The target is the beta subunit of a bacterial C-deglycosylation enzyme.

Target sequence: MLPDQIIEPDTLRTDDGRVSVSIRIPWYRALPLSSVSQVGLDIDGHQVPNESIVWRTAHGERYALDELPPRHDKWWFVLDSAVLEGDLPPLAEADEHEVHVVIGLYIPYVPAADGAPLVLEQDRKTMKLEAAA

Starting minibinder sequence: GREKIEGMTLDQADIFFAFILFQMIKEGIDPDQALEVLDYLQRVYVANMDDPSFTADDLYDALEEYLEDNGYDELADLLLN

Predicted structure:
Amino acid sequence: MLPDQIIEPDTLRTDDGRVSVSIRIPWYRALPLSSVSQVGLDIDGHQVPNESIVWRTAHGERYALDELPPRHDKWWFVLDSAVLEGDLPPLAEADEHEVHVVIGLYIPYVPAADGAPLVLEQDRKTMKLEAAA
Amino acid sequence: GREKIEGMTLDQADIFFAFILFQMIKEGIDPDQALEVLDYLQRVYVANMDDPSFTADDLYDALEEYLEDNGYDELADLLLN
């Protein structure tokens, strides 16, 4: 797997109290959304509350994080971006902001003694806040 | 609802994808090309995973057609022969 390859550069945006960033799957092949076991998003060290995070698929479908576990029918493909969107407290004005993403994945086809193994990957990038539209 | 007719299961698809990936790595295929092939095959599987008539042979046919349509004849020989 390719750590530090999750966050797509130049995709940090804000709109009306929400922040969004585009991400790529940290695995070599597509997995169903039910495989996403952990999501974290921090901007400049400020955690976006998980209950506020909406996962947006490449096809525009929107899911709260707690709606992902039953989604065996929707898949996150290697060449598709997903968007994490969530509530953001007011940021200090700066030219660039630090984005930190954590993604945990179950790998459903890899047997383990205690269940499906968990892959935990993270990425951290500094980028400008992009203009709306 | 319950499926009455079995098609290609997730486990069978996972074995197929692991095999294709292993063969491409073994042959030293460019990583970007390997991802492109796997991505295409996974999209085909997901689009057909609820079709009980869809089998591993259909994935092999899709692989062959994709490789021929994109001019990857040498890779097709390596993966299918």

All structures and outcomes here are computed predictions of the binding interface, and none has been measured.

Q: Is the binder predicted to bind the target better with D39P?

A: No, far worse, so the starting sequence remains the parent, the best design so far. Binder D39, in helix 2, rests against target L79, but with proline there the binder cannot be placed reliably. Proline lacks a backbone NH and probably distorts the helix.

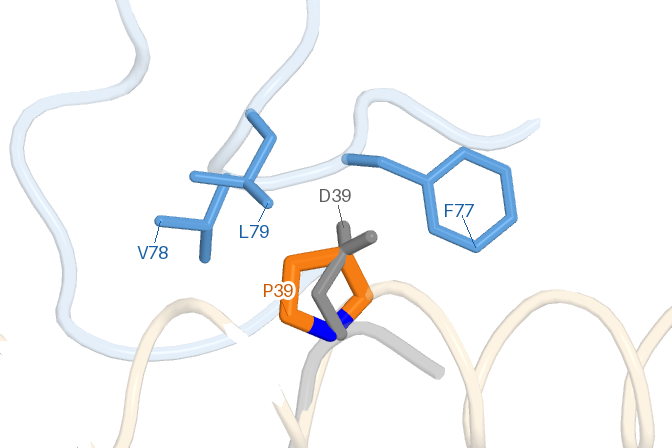
D39P overlaid on the parent's pose near target F77, V78 and L79, with the old side chain gray, the new one orange and target residues blue. In every panel, a dashed line is a polar contact in that particular model; the text counts only contacts that most of the models share.

Q: Is D14L/L38V/R43A a predicted upgrade over the parent for binding?

A: No, it's a large downgrade, with no dependable binding arrangement. In the parent, binder D14, in helix 1, forms a salt bridge with target R29. In helix 2, binder R43 forms another with target D80, and binder L38 grazes target Y28. Losing both charge pairs is a plausible cause, though the three mutations cannot be separated.

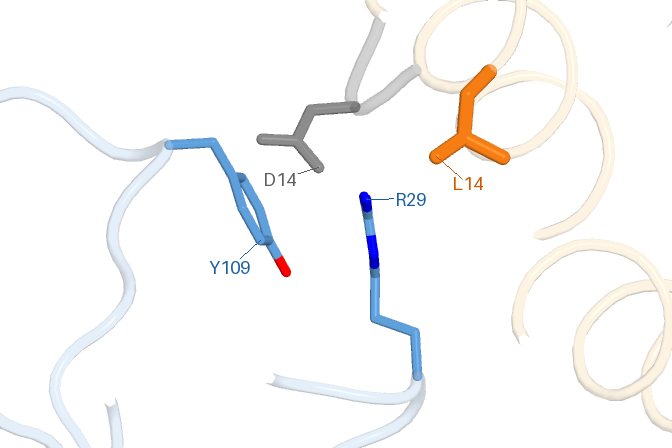
D14L overlaid on the parent's pose beside target R29 and Y109.

Q: Is L21Y/L38Y/D39W harmful or helpful in the prediction?

A: Very harmful, apparently. Binder L21, in helix 1, and L38 originally meet target Y28, the latter only lightly, while binder D39 meets target L79. The mutant has no convincing fit, perhaps because three bulky side chains overcrowd the interface.

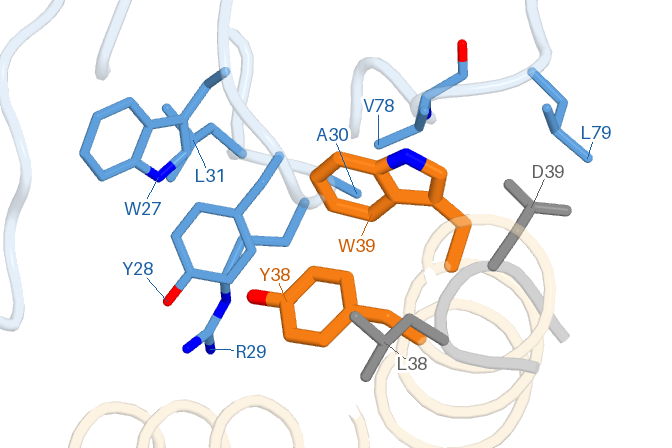
L38Y/D39W overlaid on the parent's pose near target W27 to L31, V78 and L79.

Q: In what direction, if any, would A18N/F19Y/E36K move predicted binding?

A: Sharply upward, and this design becomes the parent. The contacts explain little. Binder N18, in helix 1, brushes target R29 as alanine did, binder Y19 has no lasting contact, and binder K36, in helix 2, just reaches target L79. Binder D14 even loses its packing and backbone hydrogen bond with target R29, and binder L21 leaves target Y28.

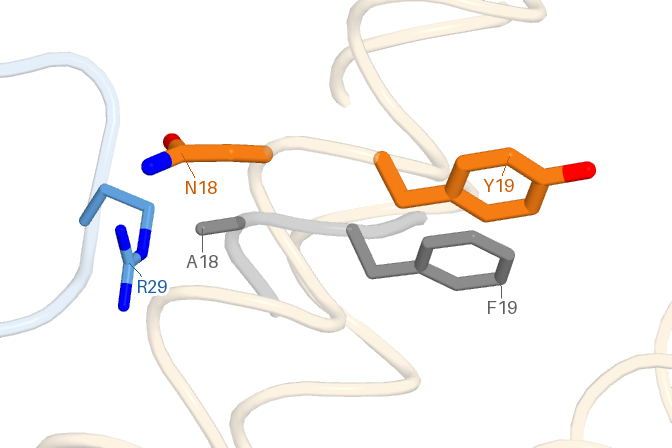
A18N/F19Y beside target R29.

Q: Is the binder expected to bind better with F17E/Q42F/V46L?

A: No, far worse, and its placement becomes uncertain. In the parent, binder F17, in helix 1, skims target R29, and binder V46, in helix 2, lies against target W75 and F77. One turn away, binder Q42 nestles among target R29, A30 and F77, hydrogen bonding to the A30 backbone. Phenylalanine cannot make that bond, which may be part of the cost.

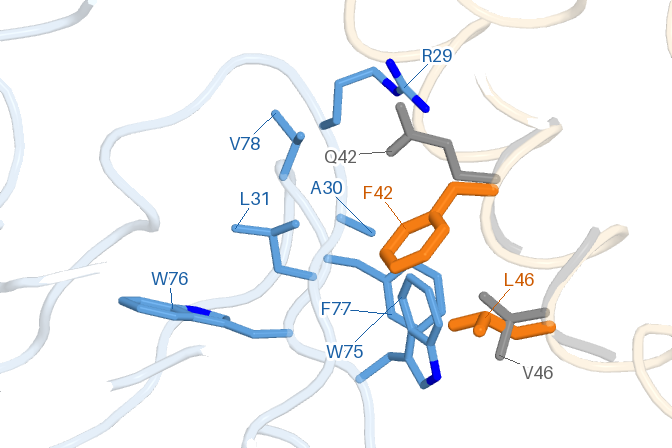
Q42F/V46L overlaid on the parent's pose near target R29, A30, W75 and F77.

Q: Is F17Y/V46A/M49I an upgrade in modelled binding?

A: No, it's a downgrade. Binder position 17 loses its faint contact with target R29. Binder A46 still meets target W75 and F77, the binder's loop residue I49 still meets W75, and binder D39 gains target V78. Alanine may cover the aromatic rings less fully than valine, but any of the three mutations could be responsible.

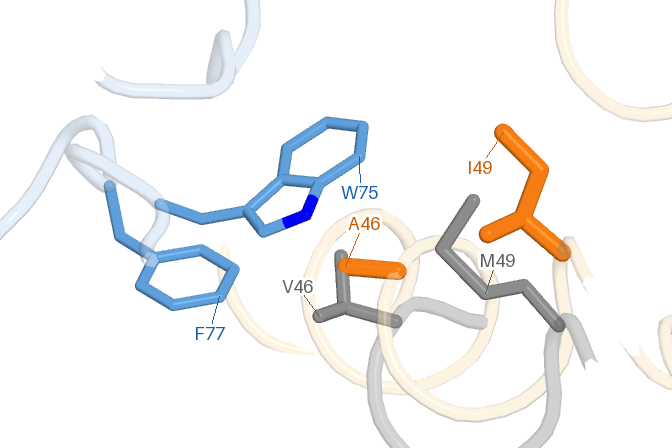
V46A/M49I beside target W75 and F77.

Q: Is Q12E/Y40F/D57E predicted to harm or help?

A: To harm, and by a lot. These binder positions, in helices 1, 2 and 3, have no persistent contact with the target before or after. Binder L21 regains target Y28, but the contacts leave the loss unexplained.

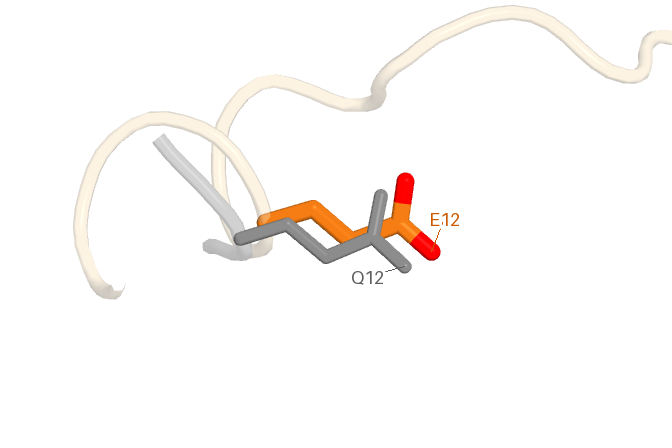
Q12E, with no target residue close enough to draw.

Q: Which way, if any, would D39V/R43L/M49W move computed binding?

A: Steeply downward, leaving no trustworthy fit. In the parent, binder D39 leans on target L79 and hydrogen bonds to its backbone, binder R43 lies on target F77 and pairs with D80, and binder M49 meets target W75. Valine and leucine cannot supply those polar links, and tryptophan may be too bulky, so there are several suspects.

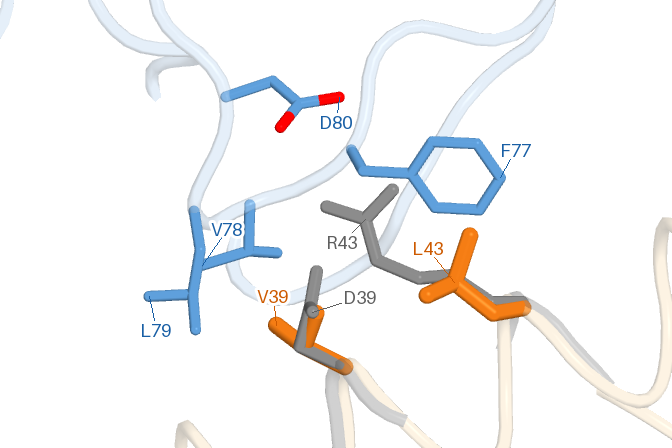
D39V/R43L overlaid on the parent's pose near target F77, V78, L79 and D80.

Q: Is the binder predicted to bind better with K36G?

A: No, far worse. Binder position 36 loses its light touch on target L79, while binder L21 picks up target Y28. Such a small contact hardly explains the drop. Lysine's charge or length may matter, and glycine may also loosen helix 2.

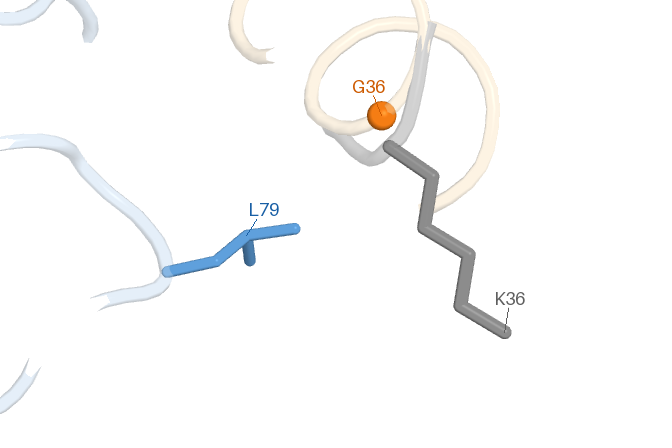
K36G beside target L79.

Q: Is R43I an upgrade over the parent in predicted binding?

A: No, it's a large downgrade, and the binder finds no reliable position. Binder R43 does two jobs, lying against target F77 while its charged tip pairs with target D80. Isoleucine is shorter and uncharged, which suggests that hydrophobic contact cannot replace the salt bridge.

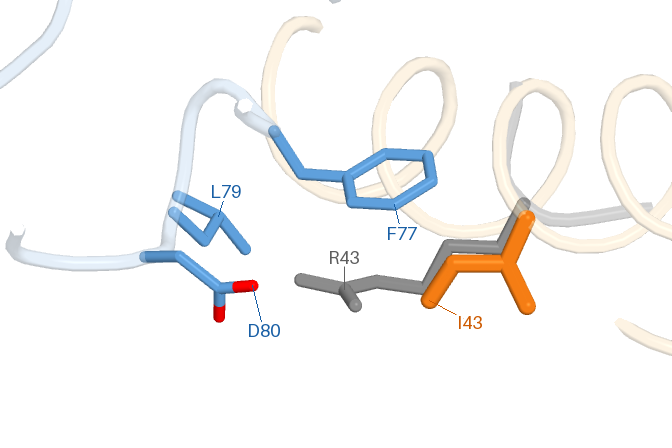
R43I overlaid on the parent's pose near target F77, L79 and D80.

Q: Is Q42Y harmful or helpful for modelled binding?

A: Very harmful, apparently. Binder Y42 leaves target R29, A30 and F77 for P26, W27 and Y28, hydrogen bonding to the W27 backbone. The whole binder moves: its L38 gains target Y28, but its D39 loses the bond to target L79 and its M49 leaves target W75. The ring probably does not fit the space that glutamine fills.

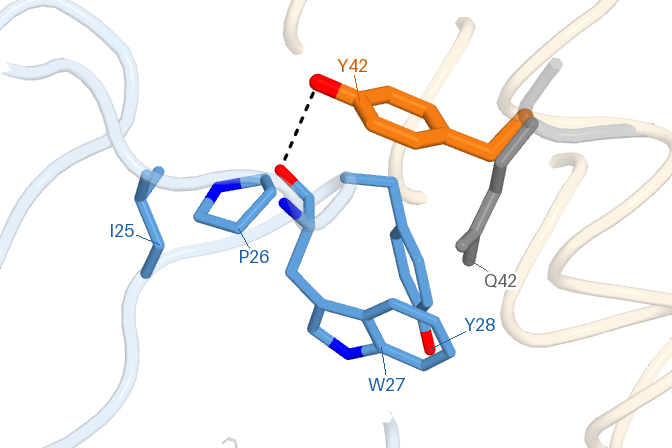
Q42Y near target I25, P26, W27 and Y28, with the parent overlaid on the new pose.

Q: In what direction, if any, would N18S move predicted binding?

A: Upward, and this design becomes the parent, keeping Y19 and K36. Where asparagine only brushes target R29, binder S18 sits against both Y28 and R29, and binder D39 gains target V78. The small serine may let helix 1 settle more snugly against this target loop.

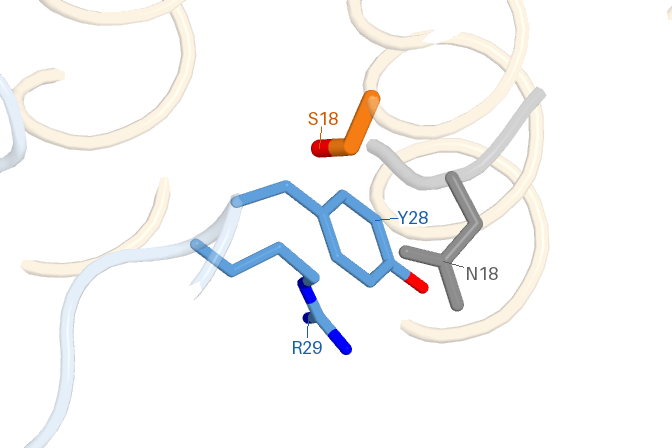
N18S beside target Y28 and R29, with the earlier binder overlaid on the new pose.

Q: Is the binder expected to bind better with Q42N?

A: No, far worse. Binder N42 keeps the contacts with target R29, A30 and F77, including the backbone hydrogen bond, but the binder repositions. Its D14 gains target Y28 and Y109, and its F17 gains R29, while its S18, F22 and L35 lose their packing with target R29, Y28 and L79, respectively. Asparagine is one carbon shorter, so keeping the bond may pull the rest out of place.

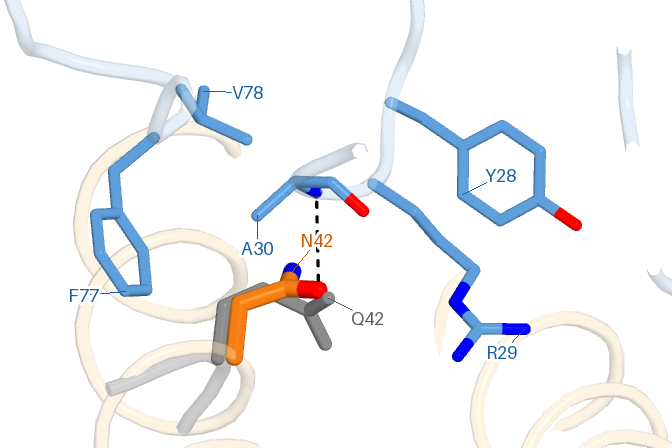
Q42N among target Y28, R29, A30, F77 and V78.

Q: Is Q42E an upgrade in computed binding?

A: No, it's a downgrade. Binder E42 keeps the same packing and adds a salt bridge with target R29, but the bond to the target A30 backbone disappears, and binder S18 no longer rests on R29. Glutamate has glutamine's length but lacks its hydrogen bond donor, which seems worth more here than a new charge pair.

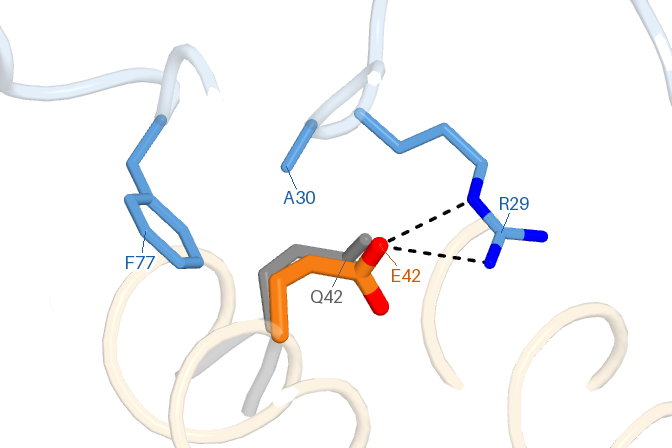
Q42E among target R29, A30 and F77.

Q: Is L67M/Y72F/D77E predicted to be harmful or helpful?

A: Very harmful, apparently. These binder positions, in helix 3, a loop and helix 4, make no lasting target contact in either design. Yet the binder moves, bringing its L10, D14 and F17 onto target P108, Y109 and R29, and loosening its S18, F22 and D39 from target R29, Y28 and V78. The effect is presumably indirect, perhaps through the binder's own fold.

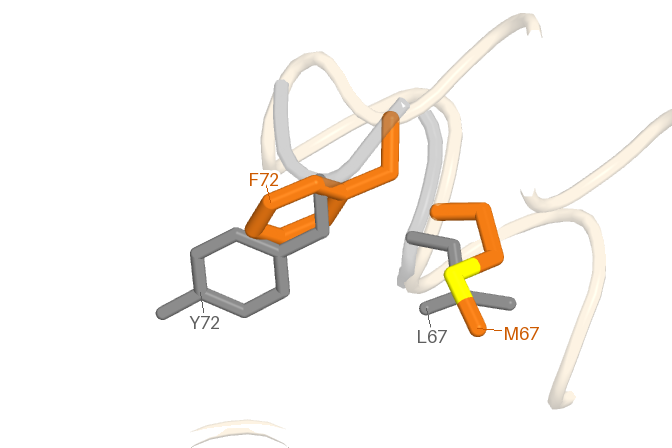
L67M/Y72F, with no target residue close enough to draw.

Q: Which way, if any, would L38V/R43M/Y45F move modelled binding?

A: Far downward, with no credible placement. In the parent's helix 2, L38 meets target V78, Y45 skims target R29, and R43 engages target F77 and D80. Methionine is long but cannot form a salt bridge. The result agrees with R43I, although the other two mutations may contribute.

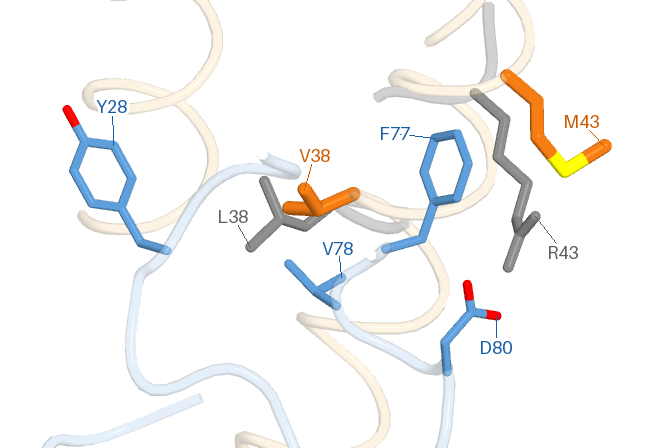
L38V/R43M overlaid on the parent's pose near target Y28, F77, V78 and D80.

Q: Is the binder predicted to bind better with K36S?

A: No, far worse. Binder S36 grazes target L79 just as lysine does, so the local contact gives no explanation. The binder slides, with its D14, F17 and L21 gaining target Y109, R29 and Y28, while its S18, F22 and D39 lose packing with target R29, Y28 and V78. As with glycine, the missing charge or length may matter.

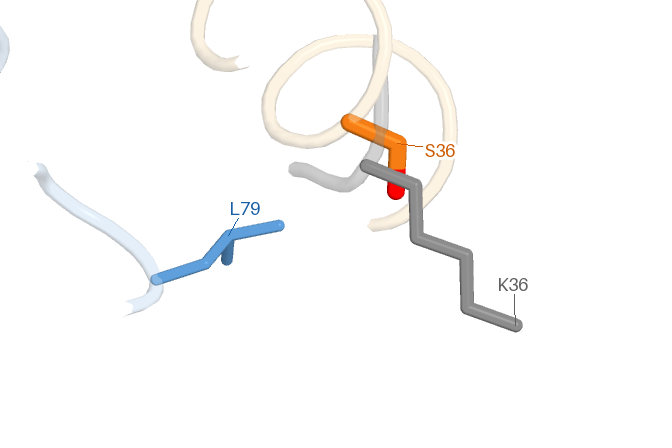
K36S beside target L79.

Q: Is I5V/D11E/K36E a predicted upgrade over the parent?

A: No, it's a large downgrade. Binder positions 5, in a loop, and 11, in helix 1, still make no lasting contact, and binder E36 still brushes target L79. The binder moves again, losing the same three contacts as with K36S, while its L10 and D14 gain target W75 and Y109. The charge reversal is a plausible cause, but it is not isolated here.

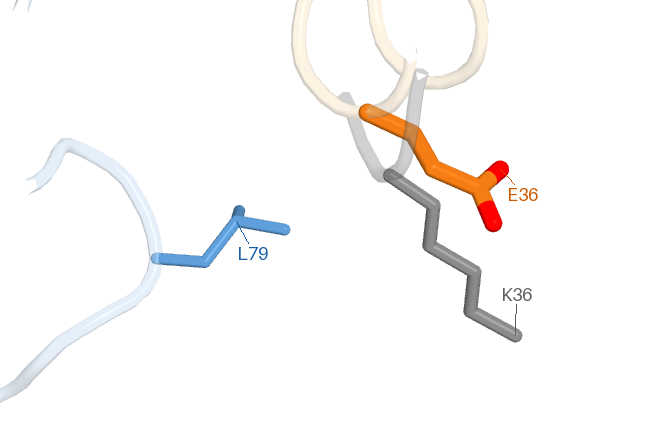
K36E beside target L79.

Q: Is Y19V/K26L/R43W harmful or helpful for computed binding?

A: Very harmful, apparently. In helix 1, binder V19 meets target Y28 more fully than tyrosine does, and position 26 loses a faint contact with target L2. Binder W43 keeps target F77 and adds H59, but gives up the salt bridge with D80. Binder Q42 trades its hydrogen bond to target A30 for one to R29, and binder S18 loses its packing with R29. The added hydrophobic contact seems not to repay these losses.

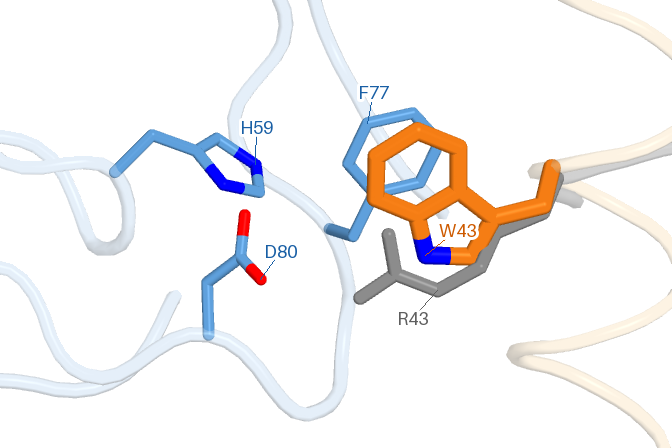
R43W beside target H59, F77 and D80.

The best design overall carries A18S/F19Y/E36K relative to the start. It is predicted to bind far better than the starting binder, and its interface is modelled with confidence.

Final sequence: GREKIEGMTLDQADIFFSYILFQMIKEGIDPDQALKVLDYLQRVYVANMDDPSFTADDLYDALEEYLEDNGYDELADLLLN

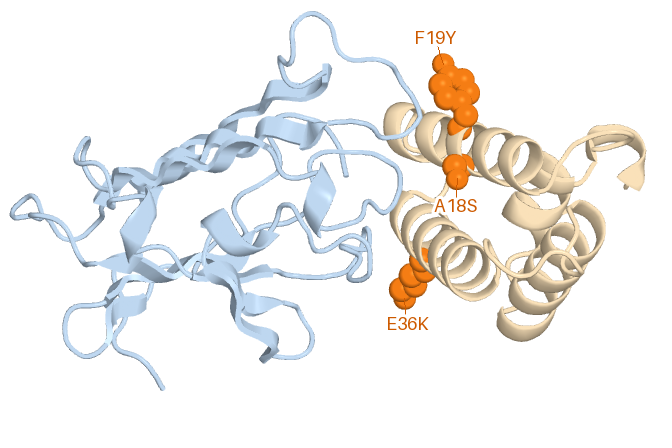
The whole final complex, with the target pale blue, the binder pale orange and the side chains of A18S/F19Y/E36K as orange spheres.

The predictions favor a binder whose helix 2 meets the target's loops with well-placed polar side chains. Binder position 42 prefers glutamine, apparently for both its length and its hydrogen bond to the target A30 backbone. Position 43 prefers arginine, which covers target F77 and pairs with D80. Binder D39 bonds to the target L79 backbone. Around these, hydrophobic binder residues L35, L38, V46 and M49 cover target W75, F77, V78 and L79.

On helix 1, the favored design pairs binder D14 with target R29 and sets a small serine at 18 against target Y28 and R29, flanked by binder I15 and F22. Lysine is favored at binder position 36, although its contact is slight. The predictions argue against proline at 39, shorter, acidic or aromatic side chains at 42, and hydrophobic replacements at 43. They also caution against assuming that mutations away from the interface are harmless.